# Reshaping a nanobody against a Pseudomonas YecA family protein

The nanobody covers a largely helical surface of its target, a YecA family protein from Pseudomonas, and reaches onto adjoining strands and loops. Glutamates and aspartates are common here, interspersed with aromatic, aliphatic and a few basic side chains. Every structure and outcome below is computed, and none has been measured.

Target sequence: MSNPITDQELDELGELLFKYGNDDAILDVSELDGFVNALCSSPHLLLPSEWLPEVSGGKLPRFKSKAQAQRYTDLIIKFYNTVAIMLSEATDELNLFFEVRDTAQGEIVVLEEWCFGYMRGVRLGRWTELPAQLQKYLDAIALHGSEENFSVLDKMSLEEHQATVPLVVDAVHVLYLYQRQQRLG

Starting nanobody: EVQLVESGGGLVRAGGSLRLSCAASLRSDNTFIRIMGWFRQDPGKEREFVAAIRWSNGFTSYPDSVKGRFTISKDNARNAVYLQMNNLKPEDTAVYYCAVNLHPRSNRGDYDYWGQGTQVTVSS

Modelled complex:
């Protein structure tokens, strides 16, 4: 079992994602976390060679050195492995990397990057139709993570946004367990 | 509606420095800056990316053409970004535009709002 990613490595990863990003790339740890959670919850588990290109937007970044290219790749894979282990050993508490903002009224959670990443992983993983009773869980993530819902989100109050946080958290666990069962069965 | 107010442009000799400022007036308490950036454009040419800063963590990005000479920074309290431009060259002459990407987004990957632009002219 490899060592889990550290806070210092997460900061480094976030910096590299933004530094070597482009319009089509995953630019932050929150979007990467959503993406990887969806990959780990896919009907078929993809190999790193199949999903790593999506992280860089389908283009090879112009790395400043071979060492930087290796570090970028190594941290992304280490992050993936950390998430995979968390989900496989899952209890009632998942460690999800949502963006958090401090406001005059307190901390708020920003779900859009995370959910956008998740839906990106759903598309790459070529998810098939879910049973009707499970579709509502994917819909909770898609609300924040799909372009067709941007106008809906724009009309929601801050309180309405925050009320959806536990729904997204619940959906991650439910969808992972269902898909893992399908793969094993 | 978000309003972007740019300032700090002007005329400077080659080798000189300028500092651009851009402040965002957000429309509501459920709107948050995700990324702010600077672009530049000469008449008749394509717009060029200059600098960006991610609001949540302060990480920055620059093209090779300005790395080491330009620095973007932010002020959370003012919802403002600054572009410090050092060792300016005649090639840096352009209209500089401030841009912002917001939560909730209006589109995937593109900036939602743009400023009116501020002229930077670098004389030889």
């Amino acid at each position: 079992m490899s060592n889990p990613i550290t806070d210092q490595e997460l900061d480094e990863l976030g910096e590299l994602l933004f530094k070597y990003g482009n319009d089509d790339a995953i630019l932050d740890v929150s979007e990467l976390d959503g993406f990887v959670n969806a990959l780990c919850s896919s009907p078929h588990l993809l190999l790193p060679s199949e999903w790593l290109p999506e992280v860089s937007g389908g283009k090879l970044p112009r790395f400043k050195s071979k060492a930087q290219a290796q570090r970028y790749t190594d941290l992304i894979i280490k992050f993936y492995n950390t998430v995979a282990i968390m989900l496989s050993e899952a209890t009632d508490e998942l460690n999800l990397f949502f963006e958090v903002r401090d406001t005059a009224q307190g901390e708020i959670v920003v779900l859009e990057e995370w959910c956008f990443g998740y839906m990106r992983g759903v598309r790459l993983g070529r998810w098939t139709e879910l049973p009707a009773q499970l579709q509502k869980y994917l819909d909770a993530i898609a609300l924040h993570g799909s372009e067709e819902n941007f106008s809906v989100l724009d009309k929601m109050s801050l309180e309405e946004h925050q009320a959806t946080v536990p729904l997204v958290v619940d959906a991650v666990h439910v969808l992972y367990l269902y898909q893992r069962q399908q793969r094993l069965g | 509606e978000v309003q972007l107010v740019e300032s700090g442009g002007g005329l400077v000799r080659a080798g000189g420095s300028l500092r651009l400022s851009c402040a965002a007036s957000l429309r509501s308490d459920n709107t948050f800056i995700r990324i702010m950036g600077w672009f530049r454009q000469d008449p008749g040419k394509e717009r060029e990316f200059v600098a960006a800063i991610r609001w949540s963590n302060g990480f920055t990005s620059y093209p090779d053409s300005v790395k080491g000479r330009f620095t973007i920074s932010k002020d959370n309290a003012r919802n403002a970004v600054y572009l410090q431009m050092n060792n300016l060259k005649p090639e840096d002459t352009a209209v500089y535009y401030c841009a912002v990407n917001l939560h909730p987004r209006s589109n995937r990957g593109d900036y939602d709002y743009w400023g009116q632009g501020t002229q930077v002219t670098v004389s030889s």

Each candidate is made from the reference, meaning the best design so far, and is compared with it. Mutations are always in the nanobody, whose binding loops are CDR1, CDR2 and CDR3. Residues belong to the nanobody unless identified as the target's.

## The strands and their acidic surroundings

The first candidate carries W55I in CDR2 and is predicted to leave the stability of the complex about unchanged. Trp55 only grazes target Arg101, and the smaller isoleucine has no lasting contact. Some CDR1 and CDR3 contacts rearrange, but the large ring appears to contribute little. The starting design remains the reference.

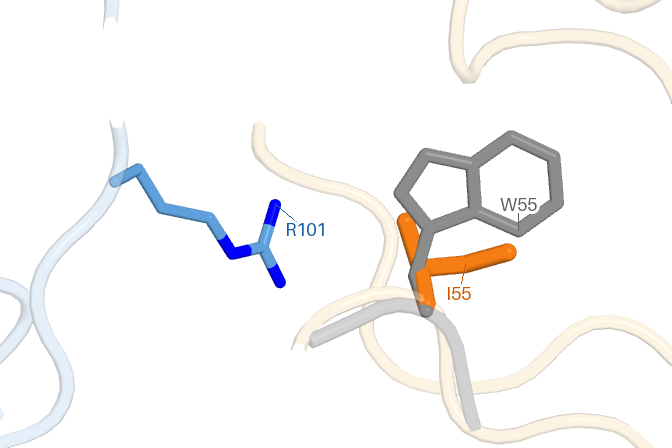
W55I beside target Arg101, with the old side chain in gray, the new one in orange and the target in blue. Here and below, any dashes link polar atoms that lie close in one sampled model; the text follows the consensus of the predictions, so the two can differ.

Pairing N30D in CDR1 with R105E in CDR3 is predicted to destabilize the complex severely. In the reference, Asn30 hydrogen-bonds to the backbone of target Met156, while Arg105 forms a salt bridge with target Glu113 and lies against target Phe150. The candidate has no reliable pose. Adding two carboxylates against an acidic surface plausibly causes repulsion, though their effects cannot be separated.

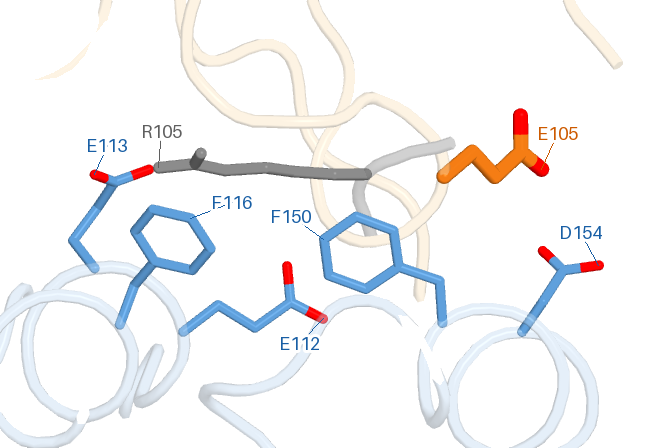
R105E laid onto the reference pose, near target Glu112, Glu113, Phe150 and Asp154.

F32Y in CDR1 comes with I53Y in CDR2, and a large destabilization is predicted. Phe32 rests on target Ile108, and Ile53 lightly brushes target Phe18. Neither tyrosine can be placed with confidence. A hydroxyl may be unwelcome in the nonpolar contact at position 32, or a ring may be too bulky at 53.

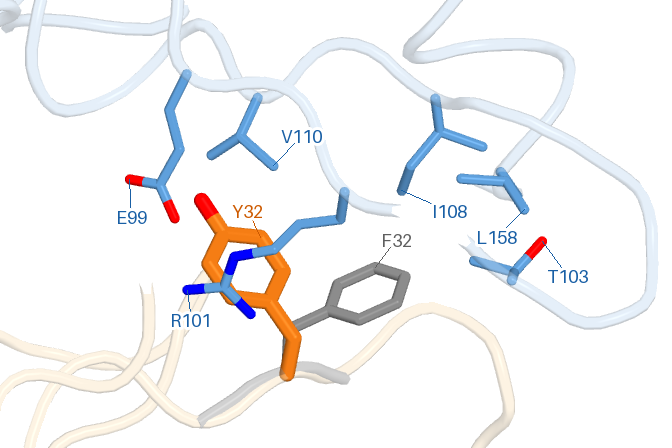
F32Y superposed on the reference pose, among target Thr103, Ile108, Val110 and Leu158.

## The helix bearing target Phe18 and the contacts around it

F59E, alone in CDR2, is predicted to destabilize the complex greatly. Phe59 lies across target Gly14, Glu15 and Phe18, where the glycine's lack of a side chain leaves room for a flat ring. With glutamate, no dependable pose emerges. The likely cost is lost packing, together with a negative charge beside target Glu15.

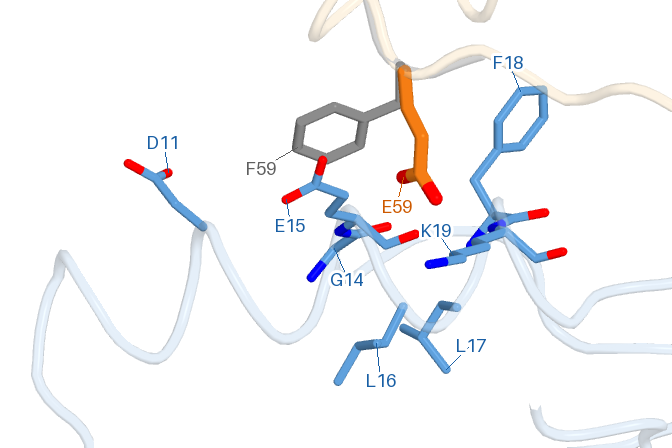
F59E laid onto the reference pose, facing target Asp11, Gly14, Glu15 and Phe18.

The next candidate combines F59R with R105N, and the predicted complex is far less stable. It gives up both the ring on the helix and the arginine that pairs with target Glu113, and its placement is uncertain. A positive charge at 59 might seem to suit the nearby acids, but it does not make up for the losses in this combination.

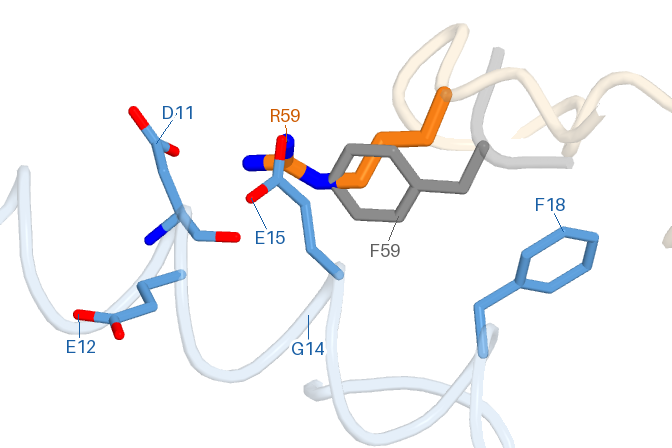
F59R with target Asp11, Glu12, Gly14, Glu15 and Phe18.

R34K in CDR1 and R108N in CDR3 together are predicted to destabilize the complex sharply. Arg34 forms a salt bridge with target Glu113. Arg108 forms another with target Glu31, although it also sits near the like charge of target Arg120. The new contacts cannot be assigned. Lysine keeps the charge but lacks arginine's broad hydrogen-bonding group, while asparagine loses both charge and reach, so either could be responsible.

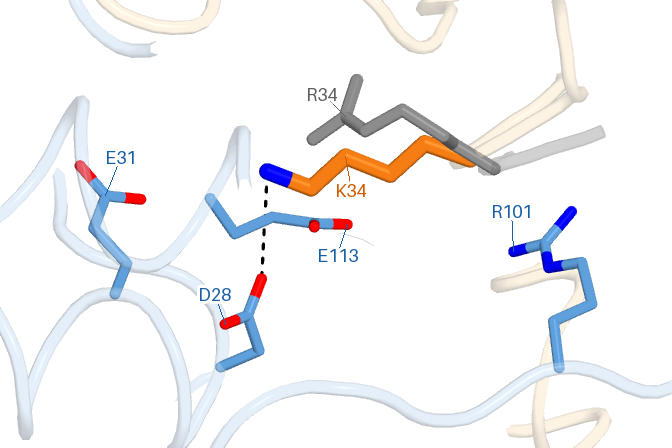
R34K amid target Asp28, Glu31, Arg101 and Glu113.

With F32H in CDR1 and S61Y in CDR2, the prediction is a strong destabilization. The original residues touch target Ile108 and Phe18, respectively, and the candidate finds no convincing position. Histidine is more polar than the ring it replaces, and tyrosine may crowd a space that fits serine. The reference is still the starting design.

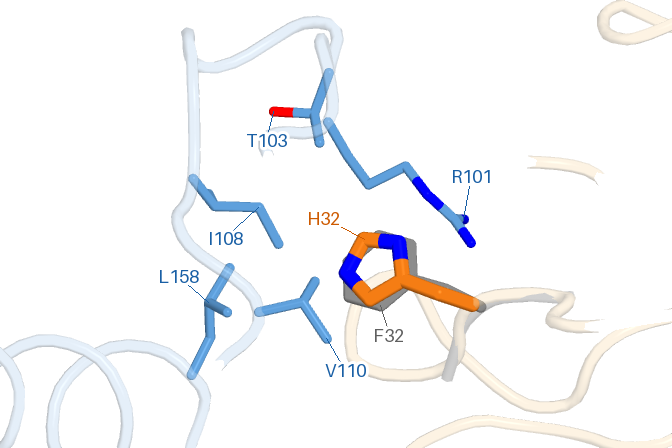
F32H overlaid on the reference pose, near target Thr103, Ile108 and Val110.

F59W is predicted to stabilize the complex and becomes the new reference. Tryptophan covers target Gly14, Glu15 and Phe18, just as phenylalanine does, but the pose shifts. Asp29 gains packing and a backbone hydrogen bond at target Leu158, while Arg54 loses its salt bridge to target Glu99 and Lys67 moves away from the like charge of target Lys64. The gain could come from the broader ring or from this repositioning.

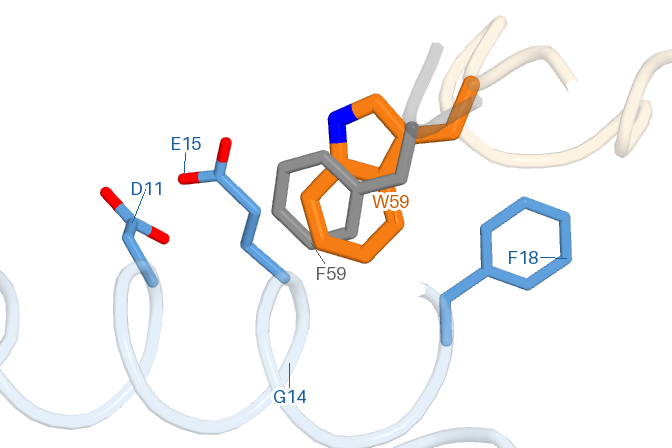
F59W against target Asp11, Gly14, Glu15 and Phe18.

## The rim and the surface beneath CDR3

Combining D29G in CDR1 with L102D in CDR3 is predicted to destabilize the complex heavily. Asp29 makes the contacts with target Leu158 just described, whereas Leu102 only skims target Glu112. No trustworthy pose results. Glycine removes a contacting side chain and may loosen the loop, and aspartate at 102 would bring one acid close to another.

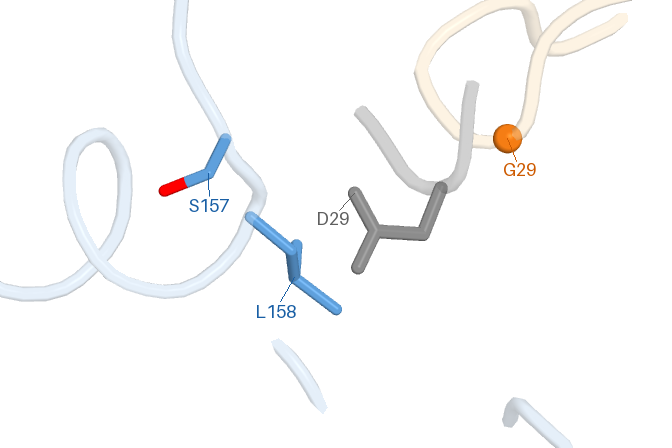
D29G next to target Ser157 and Leu158.

T60N in CDR2 is predicted to be roughly neutral. Threonine and asparagine both make only glancing contact with target Phe18. Elsewhere, Arg34 gains salt bridges to target Glu99 and Glu112, a reminder that extra contacts in a model need not improve it. The mutation is not carried forward.

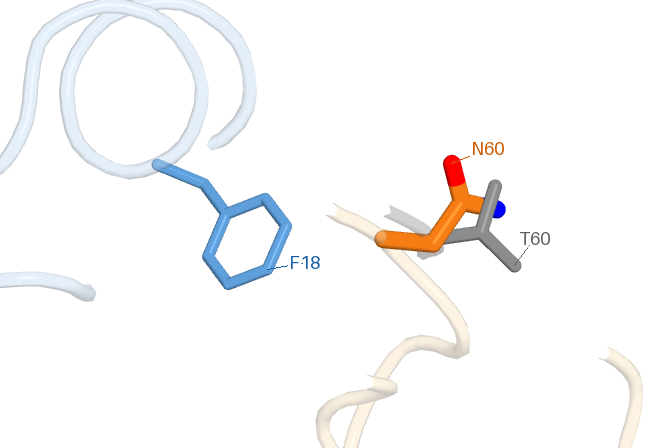
T60N beside target Phe18.

For N107Y in CDR3, the predicted destabilization is large. Asn107 scarcely reaches target Asp24, so the old contacts do not explain the result, and the candidate cannot be placed reliably. A long, rigid aromatic side chain may simply fit this part of the loop poorly.

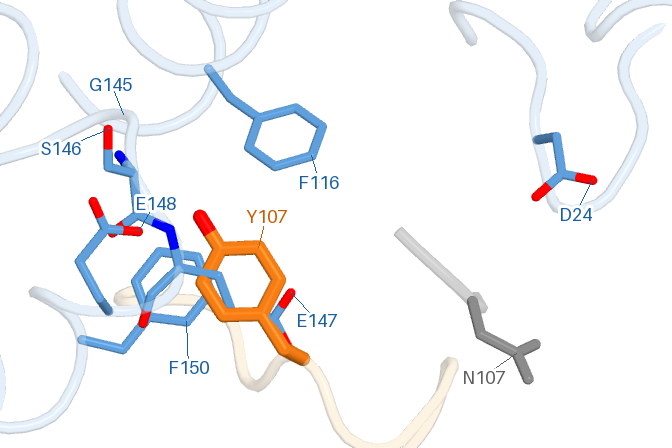
N107Y laid onto the reference pose, near target Asp24, Phe116, Glu147 and Phe150.

The neighboring CDR3 mutations H103F and P104V are predicted to make the complex much less stable. His103 hydrogen-bonds to target Glu112 and Asp154 and leans on target Phe150, while Pro104 nestles against target Glu112, Glu113 and Phe116. The candidate's pose is unresolved. Phenylalanine cannot make histidine's side-chain hydrogen bonds, and valine lacks proline's backbone constraint, so both may contribute.

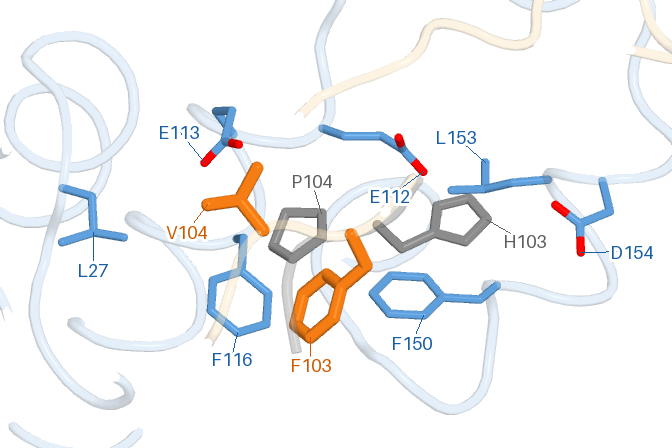
H103F and P104V on the reference pose, with target Glu112, Glu113, Phe116, Phe150 and Asp154.

## Target Phe18, Leu27 and the CDR1 contacts

I35Y in CDR1 and N107L in CDR3 are together predicted to stabilize the complex, and both join F59W in the reference. Ile35 has no steady contact in the preceding reference, and Asn107 hardly meets the target. Now Tyr35 and Leu107 both press against target Phe18, and the backbone of Leu107 hydrogen-bonds to target Asp23. Fuller burial of the target's ring is a reasonable explanation, though neither mutation can take the credit alone. Leucine, shorter and more flexible, may fit at 107 where tyrosine does not.

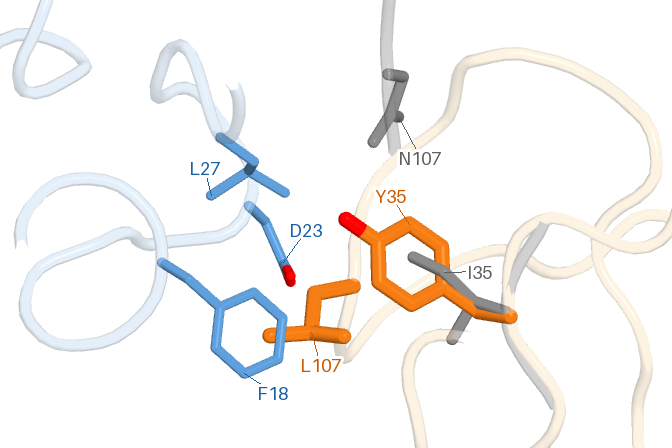
N107L and I35Y, with the old binder laid onto the new pose, beside target Phe18, Asp23 and Leu27.

Two CDR1 mutations, N30L and Y35W, are predicted to destabilize the complex severely. Asn30 sits against target Ser157, Leu158 and His161, whereas leucine merely brushes target Leu153 and Met156. Trp35 contacts target Leu27 in place of Phe18. The pose shifts, and Arg54 loses its packing against target Phe18 and Asp28. The larger ring may displace its neighbors, but the weakened contact at 30 could matter as much.

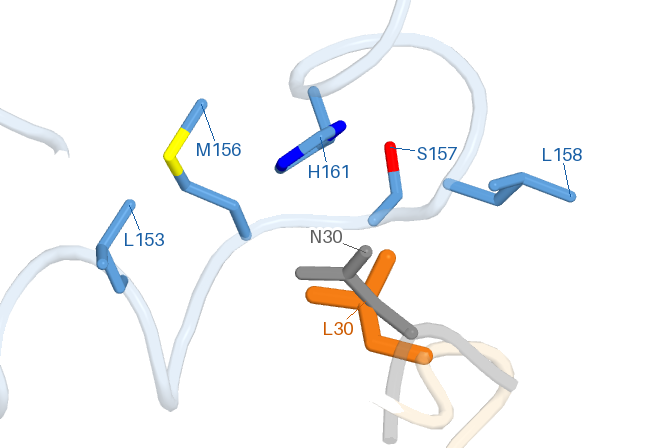
N30L among target Leu153, Met156, Ser157, Leu158 and His161.

A candidate with I33W in CDR1 and S56D in CDR2 is predicted to destabilize the complex. Position 33 keeps its backbone hydrogen bond to target Arg101, and the tryptophan adds no contact. Ser56 lightly touches target Glu99 and Arg101, while Asp56 puts a negative charge close to that glutamate. Repulsion is a plausible cause, although it is not tested separately.

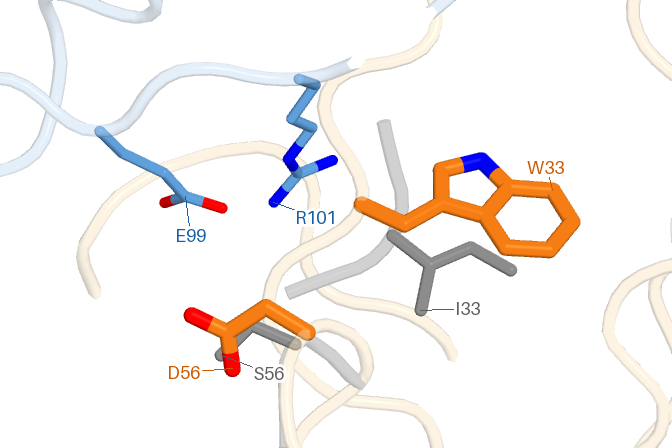
S56D and I33W near target Glu99 and Arg101.

On its own, Y35G is predicted to destabilize the complex, so the reference keeps its tyrosine. Glycine loses the contact with target Phe18. Arg54 also gives up its packing against target Phe18 and Asp28, gaining salt bridges to target Glu31 and Glu113. This suggests that the ring at 35 matters both directly and by helping to position Arg54.

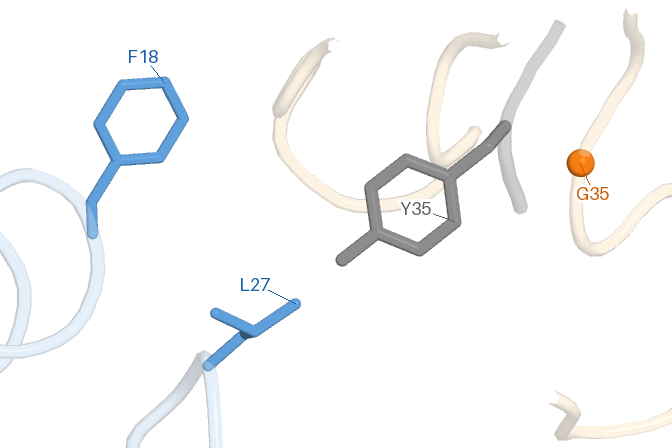
Y35G with target Phe18 and Leu27.

Y35F in CDR1 is paired with W59F in CDR2, and the combination is predicted to stabilize the complex. Phe35 keeps the contact with target Phe18 and adds target Leu27, a nonpolar setting that may suit a ring without a hydroxyl. Phe59 covers the same helix residues as tryptophan, plus target Asp11. Ala52 now meets target Phe18, and Ser61 hydrogen-bonds to that residue's backbone. Since tryptophan is favored at 59 in the earlier background, either that preference depends on its neighbors or Y35F outweighs a loss there.

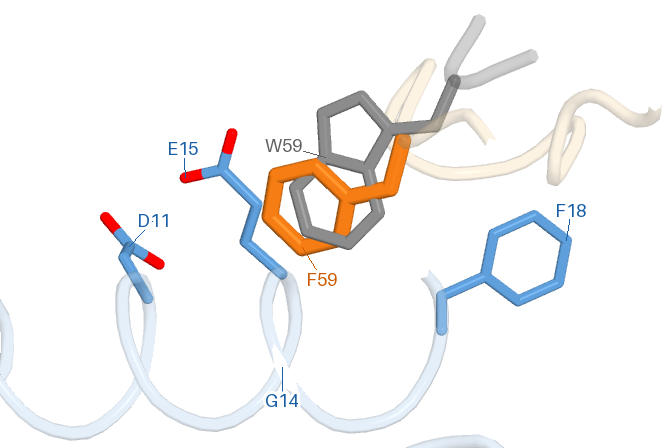
W59F against target Asp11, Gly14, Glu15 and Phe18.

## The interface as a whole

This last candidate is the best overall, with a complex predicted to be far more stable than the starting one. Position 59 is back to phenylalanine, so the net mutations are I35F and N107L.

Final nanobody: EVQLVESGGGLVRAGGSLRLSCAASLRSDNTFIRFMGWFRQDPGKEREFVAAIRWSNGFTSYPDSVKGRFTISKDNARNAVYLQMNNLKPEDTAVYYCAVNLHPRSLRGDYDYWGQGTQVTVSS

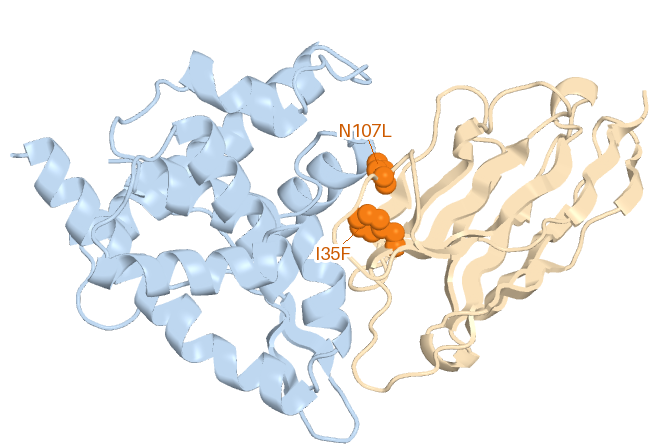
The whole final complex, with the target in pale blue, the nanobody in pale orange and the side chains that differ from the start as orange spheres.

The predictions favor a binder that surrounds target Phe18 with well-fitted nonpolar side chains. That means a phenylalanine-sized ring at 35 and leucine at 107, both also reaching target Leu27, and an aromatic ring at 59 over target Gly14. Ala52 and Ser61 complete this patch, while Phe32 makes a separate contact with target Thr103, Ile108 and Leu158.

Around these patches, the favored design meets the target's acids with positive charges and hydrogen bonds. Arg34 pairs with target Glu112 and Glu113, Arg54 with target Asp28, Glu99 and Glu113, and Arg105 with target Glu147. His103 and Pro104 sit against target Phe150, and the CDR3 backbone bonds to target Asp23. Their individual importance is less certain, as it rests on modelled contacts and paired mutations.

The predictions argue against glutamate at 59, glycine at 35 and tyrosine at 107. More tentatively, they disfavor new acids at 30, 56, 102 and 105, polar rings at 32 and tryptophan at 35. Positions 55 and 60 tolerate the changes tried, with no predicted gain.